Interviewer: A methionine lies on a strand in the middle of the site on our target, a copper-binding protein from Pseudomonadota.

The target sequence is: MGKPAAGQTVHMANGKVTTVDTGTNVVTLAHEPVKSLNWPVMTMGFQVKDKMLLDKLIVGKTVDFEFTQAAKGYVITNE

The starting nanobody is: QVQLQESGGGLVQAGGSLRLSCAASGNISSLDQSGWYRQAPGKEREFVAAIDSKGTTIYADSVKGRFTISRDNAKNTVYLQMNSLKPEDTAVYYCASGYNRYWGQGTQVTVSS

How do they meet?

Designer: The binder's CDR3 loop rests on that methionine, Met44, while its framework covers the target's Trp39, Pro40 and the stretch from Gln69 to Tyr74. All structures and outcomes here come from computation, not experiment. Substitutions and position numbers refer to the binder; named residues are the target's unless stated otherwise.

Interviewer: The starting design is our first reference. Position 33 hydrogen-bonds to the Thr43 backbone, 99 touches Thr28, Thr43 and Gly45, and 101 forms a salt bridge with Asp21. What do Q33F, Y99I and R101M do?

Designer: The variant is predicted to bind far worse. Position 99 trades Thr43 for Met44, and 101 rests on Val26. These nonpolar contacts probably cannot repay the lost hydrogen bond and salt bridge.

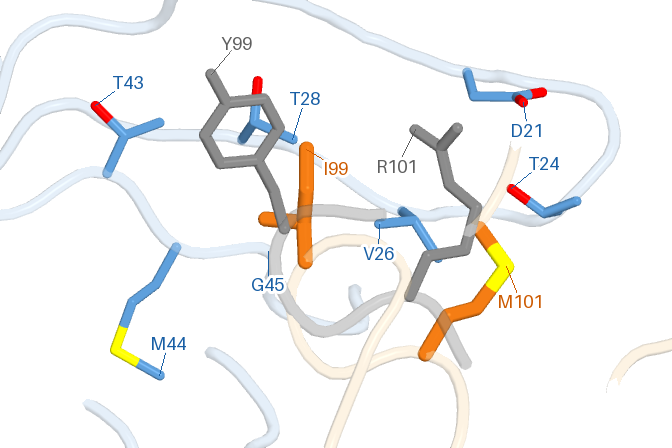
Y99I and R101M near target Asp21, Val26 and Thr28, with old side chains gray, new ones orange and target residues blue. Dashes in these pictures mark polar contacts in a single prediction; the text counts only contacts that most of the models share.

Interviewer: And Q33Y and R101M, replacing those same partners of Thr43 and Asp21, with N100L on Met44?

Designer: That underperforms in silico. The leucine adds Tyr74, but 33 only grazes Thr43 and 101 moves to Val26, so lost polar bonds may again explain it.

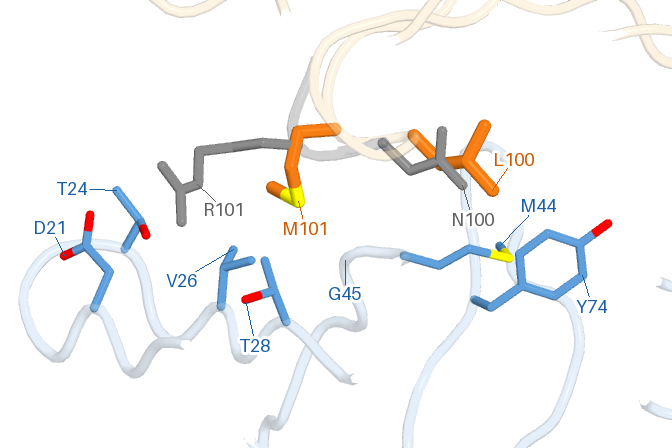
N100L and R101M near target Asp21, Val26, Met44 and Tyr74.

Interviewer: Suppose Q33T and R101H replace those polar partners, and I58F changes the contact with Pro40 and Met42?

Designer: Predicted binding is worse. Position 33 now lies against Met44, 101 against Thr24 and Val26, and 58 against Pro40 alone. Threonine may be too short for the backbone bond.

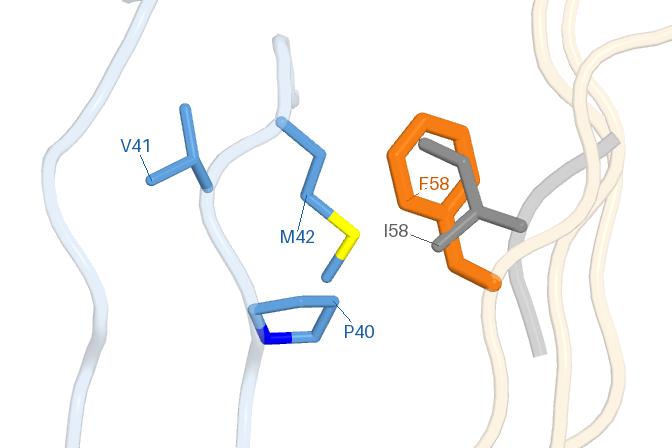
I58F beside target Pro40, Val41 and Met42.

Interviewer: What about I58F, N100I and R101V, where the old side chains meet Pro40 and Met42, Met44, and Asp21 respectively?

Designer: This step underperforms in silico. Position 100 adds Gly45 and Tyr74, but 58 and 101 only brush the target. The ring perhaps fits poorly beside Pro40.

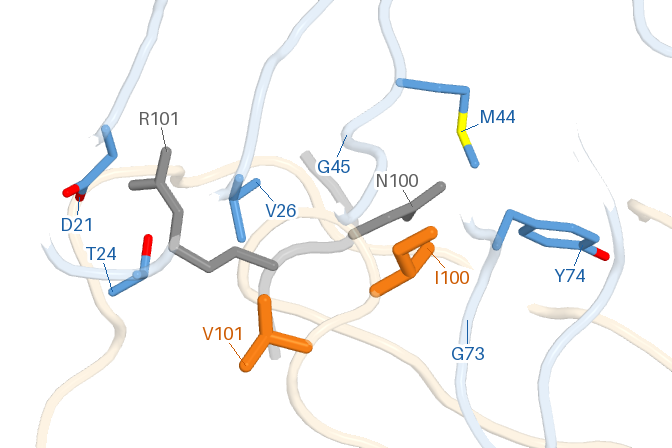
N100I and R101V near target Asp21, Val26, Met44 and Tyr74.

Interviewer: Q33N shortens the amide bonded to Thr43, Y99D removes the ring lying on Thr28 and Thr43, and N100M changes the partner of Met44. The result?

Designer: It outperforms the reference in silico and replaces it, so all three carry forward. Position 33 keeps its bond, 99 holds Thr43 and its backbone bond to Gly45, and 100 stays on Met44. Binder Tyr37 gains Trp39, binder Gln39 bonds to Gln69, and binder Arg101 now lies on Val26 and Thr28. Smaller polar groups and a flexible methionine may let the whole face settle, though no substitution can be credited alone.

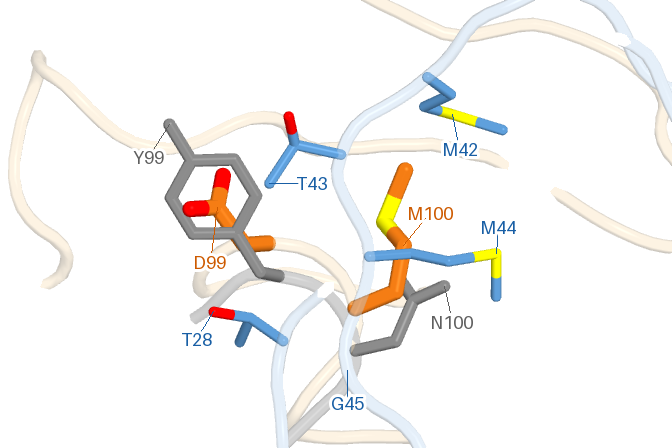
Y99D and N100M along target Thr43, Met44 and Gly45.

Interviewer: From there, how do I58L at Pro40, D99W at Thr43, and R101M at Val26 and Thr28 fare?

Designer: They underperform by a wide margin in silico. Position 58 keeps Pro40, 99 adds Thr28, and 101 retains only Val26. Binder Tyr37 loses Trp39, suggesting that the bulky indole shifts the fit.

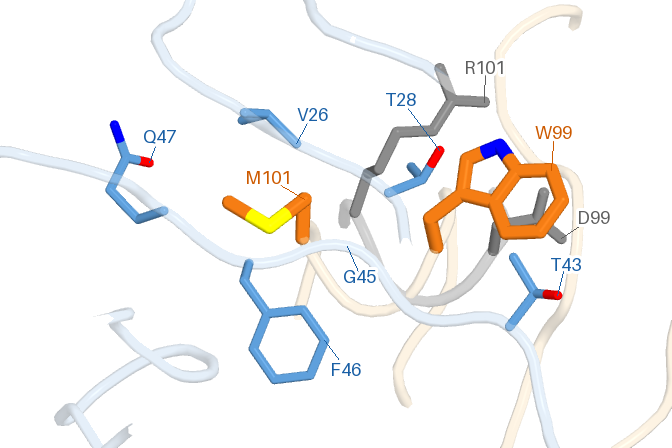
D99W and R101M near target Val26, Thr28 and Thr43.

Interviewer: Take S53W, at a position without steady contact, plus D99Y at Thr43 and M100G at Met44.

Designer: Binding is predicted to be much worse. The tryptophan finds no stable partner, 99 adds Met44, and binder Arg101 loses its packing. Glycine, lacking a side chain, probably leaves Met44 poorly covered and loosens the loop.

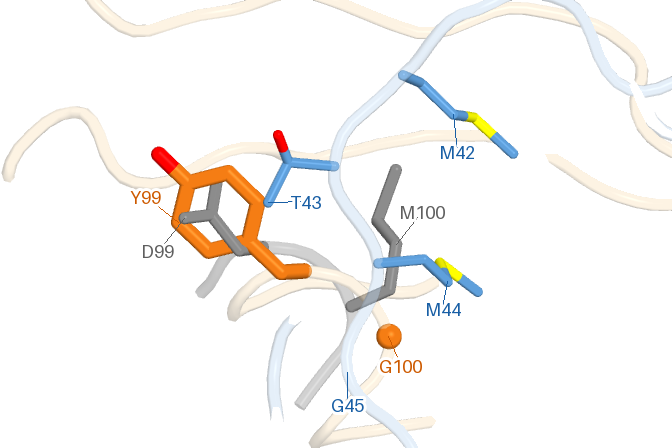
D99Y and M100G along target Met42 through Gly45.

Interviewer: A50V, I58V and R101V introduce valines where 50 grazes Met42, 58 touches Pro40, and 101 touches Val26 and Thr28. What happens?

Designer: This design is predicted to bind better and becomes the reference, valines included. Position 50 skims Pro40 and Met42, 58 keeps Pro40, and 101 keeps Val26. Binder Arg45 gains packing and a hydrogen bond with Tyr74, so compact side chains may help the framework seat. R101V also appeared in a losing step, so its companions matter.

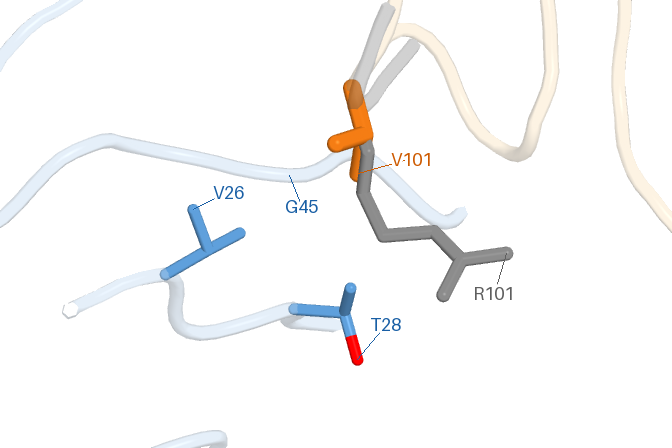
R101V near target Val26, Thr28 and Gly45.

Interviewer: Now 33 bonds to Thr43, 58 meets Pro40, and 100 spans Met42 and Met44. What of N33T, V58M and M100I?

Designer: They underperform heavily in silico. Pro40 stays covered, but 33 loses its bond and 100 loses Met42. Branched isoleucine probably lacks methionine's reach.

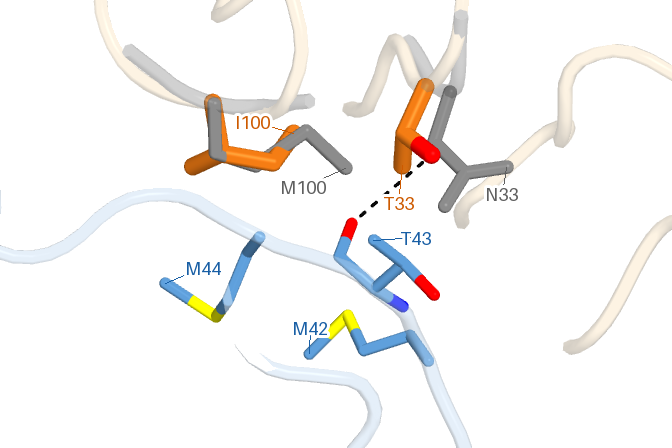
M100I and N33T beside target Met42, Thr43 and Met44.

Interviewer: And N33V and D99F, both at Thr43, with M100Q over the methionine pair?

Designer: Far worse binding is predicted. Position 99 adds Thr28, but 100 keeps only Met44, and the bond from binder Gln39 to Gln69 disappears. Valine's side chain cannot hydrogen-bond to Thr43, which likely contributes.

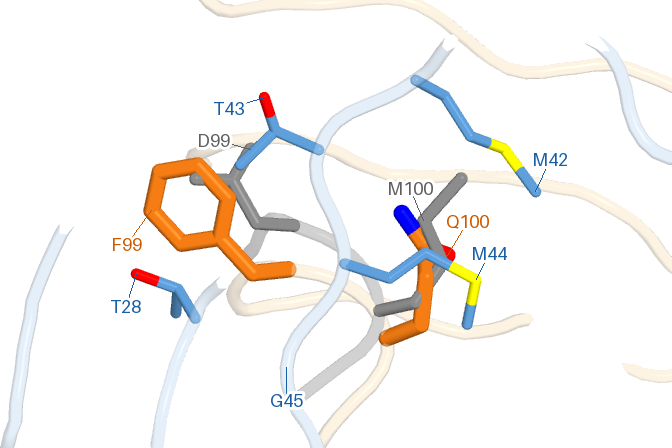
D99F and M100Q near target Thr28, Met42, Thr43 and Met44.

Interviewer: What follows from V58Y at Pro40, D99Y at Thr43, and M100N at Met42 and Met44?

Designer: The variant is predicted to bind far worse. Position 58 leaves Pro40 and merely brushes Val41, while 100 gives up Met42. Reaching Thr28 from 99 apparently cannot compensate.

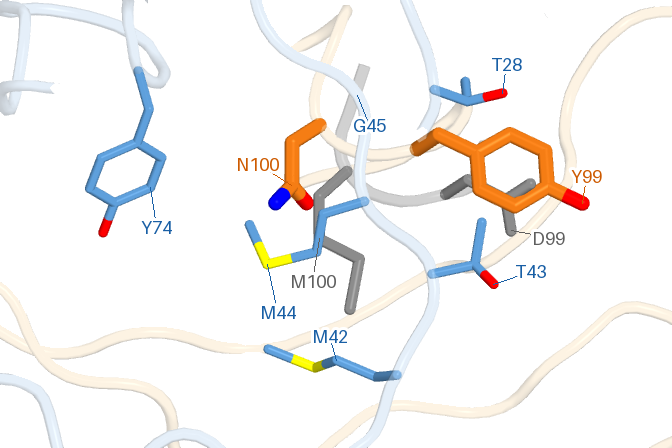
D99Y and M100N near target Thr28, Met42 and Met44.

Interviewer: Consider V50I, V58A and M100L. Position 50 skims Pro40 and Met42, 58 sits on Pro40, and 100 covers both methionines.

Designer: In silico, that underperforms badly. Position 50 gains firmer contact with Met42, but 100 loses it, and 58 hardly reaches Pro40. All three remain hydrophobic, so shape seems to matter too.

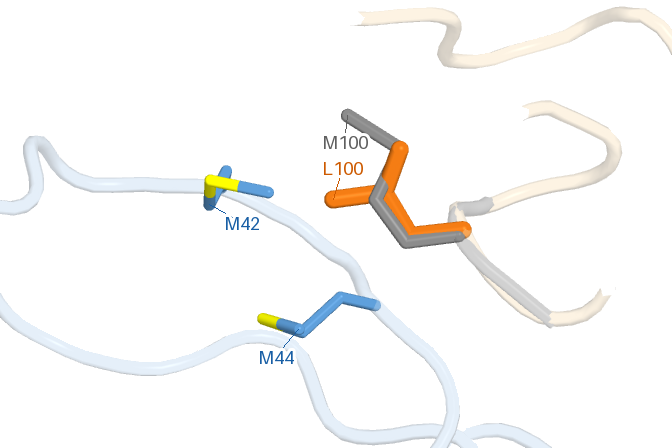
M100L beside target Met42 and Met44.

Interviewer: How about N33Y and D99Y, replacing both partners of Thr43, with M100L at the methionines?

Designer: Predicted binding is much worse. Both rings lie against Thr43, but the bond from 33 goes, as does the contact from 100 to Met42. Framework contacts with His11, Gln69 and Gly73 also drop away, perhaps because the rings displace the binder.

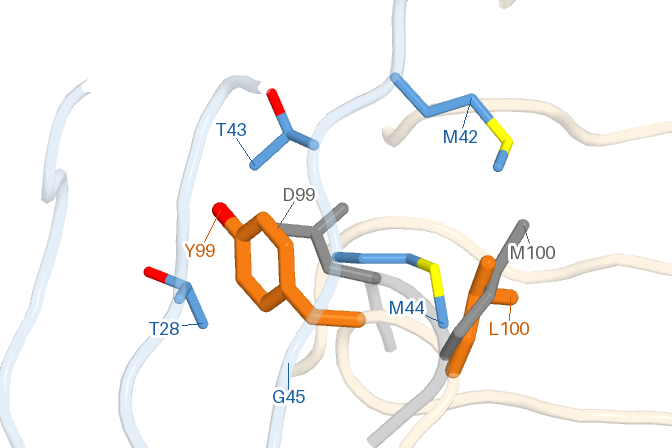
D99Y and M100L near target Thr28, Met42, Thr43 and Met44.

Interviewer: And N33S and D99T at Thr43, with V50F where valine grazes Pro40 and Met42?

Designer: That set greatly underperforms in silico. The ring reaches Met42, but 33 has no steady partner and 99 keeps only its backbone bond. The hydroxyl side chains may be too short to hold Thr43.

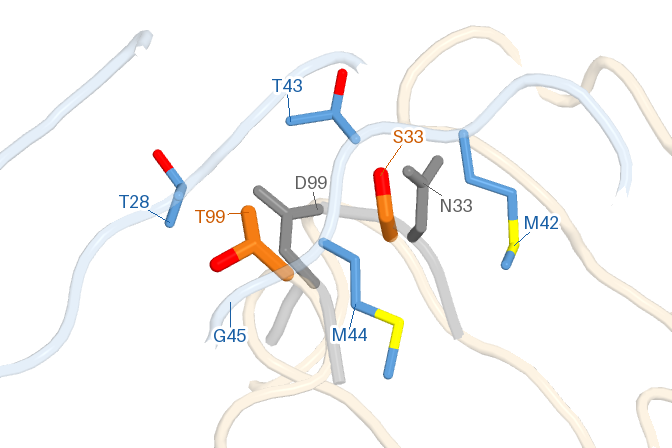
D99T and N33S near target Thr43, Met44 and Gly45.

Interviewer: V50A trims that lightly touching valine, alongside D99Y at Thr43 and M100T at the methionines. Where does that lead?

Designer: To far worse predicted binding. Position 100 gains Tyr74 and a bond to Gly45 but loses Met42, and 50 loses steady contact. Position 99 adds Thr28 yet forfeits its backbone bond, suggesting a shifted loop.

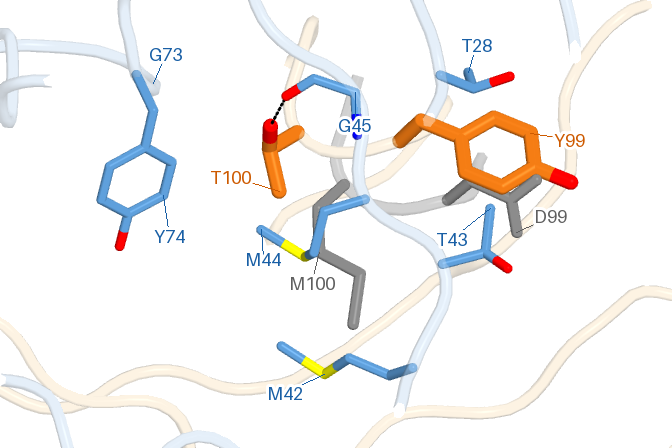
M100T and D99Y near target Met42, Met44, Gly45 and Tyr74.

Interviewer: N33D and D99N swap the amide and acid at Thr43, while M100Y replaces the partner of both methionines. What is predicted?

Designer: Much worse binding. Position 99 loses Thr43, 100 keeps only Met44, and the bond from 33 vanishes. That bond may need a hydrogen donor, which an amide has and a carboxylate lacks.

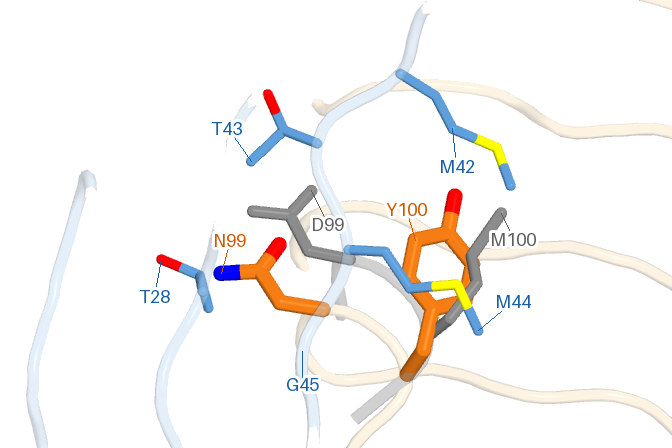
D99N and M100Y along target Met42 through Gly45.

Interviewer: What about N33Q and D99F at Thr43, with V101R at Val26?

Designer: This step underperforms in silico. Position 33 keeps its bond and 101 regains the Asp21 salt bridge. The ring at 99 packs broadly but loses the backbone bond to Gly45, which, with lost framework contacts, may outweigh the gains.

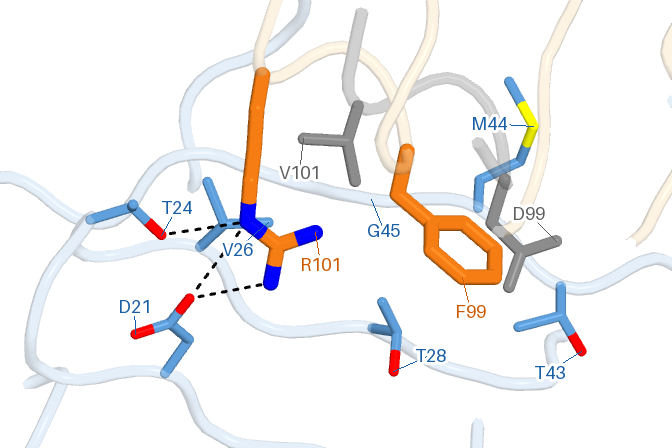
D99F and V101R near target Asp21, Val26, Thr43 and Gly45.

Interviewer: And V50R, V58N and D99E, where 50 skims Pro40 and Met42, 58 touches Pro40, and 99 holds Thr43 and Gly45?

Designer: The design is predicted to bind far worse. Positions 58 and 99 keep their partners and 50 rests on Met42, so the contacts do not explain it. Polar groups beside a nonpolar patch might be costly to bury.

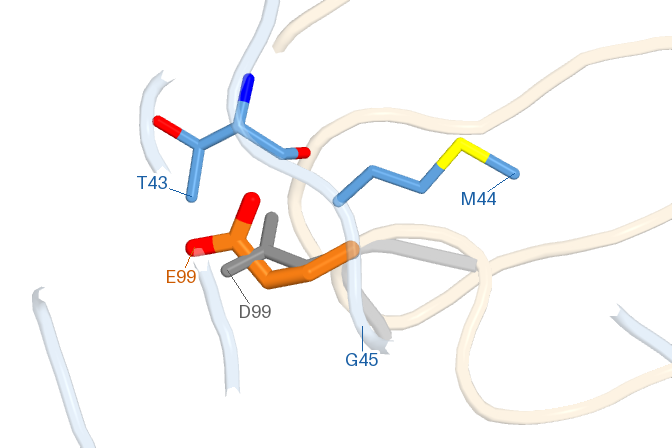
D99E beside target Thr43, Met44 and Gly45.

Interviewer: How do V58W at Pro40, M100W at the methionines and V101S at Val26 fare?

Designer: They underperform severely in silico. No reliable binding arrangement emerges, so new contacts cannot be described. Two tryptophans may simply be too bulky.

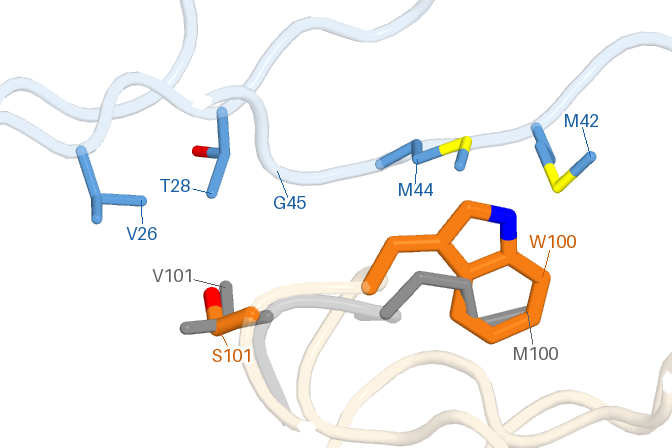
M100W and V101S, laid onto the reference's pose, near target Val26, Met42 and Met44.

Interviewer: Which design is best overall?

Designer: The one carrying Q33N, A50V, I58V, Y99D, N100M and R101V, which is predicted to bind far better than the start.

Its sequence is: QVQLQESGGGLVQAGGSLRLSCAASGNISSLDNSGWYRQAPGKEREFVAVIDSKGTTVYADSVKGRFTISRDNAKNTVYLQMNSLKPEDTAVYYCASGDMVYWGQGTQVTVSS

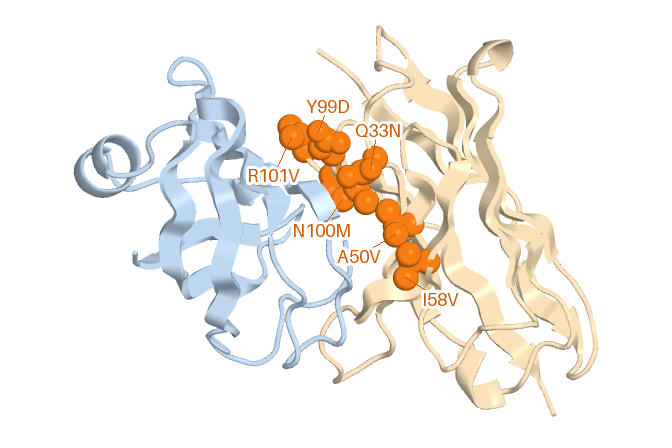
The final complex, with the target pale blue, the binder pale orange and side chains that differ from the start as orange spheres.

Interviewer: So what does this target want from a binder?

Designer: The predictions favor an amide at 33 bonding to the Thr43 backbone, aspartate at 99 touching Thr43 and pairing its backbone with Gly45, and flexible methionine at 100 across Met42 and Met44. They favor compact valines at 50, at 58 on Pro40 and at 101 on Val26.

The framework carries the rest. Binder Tyr37 and Phe47 cover Trp39, binder Gln39 and Glu44 bond to Gln69 and His11 respectively, and binder Arg45 and Trp103 hold the stretch from Gln69 to Tyr74.

Since the substitutions come in groups, each preference is an inference. Still, the predictions argue against aromatic rings at 33, 58, 99 and 100, and against gaining local packing or a salt bridge at the expense of backbone bonds and framework contacts.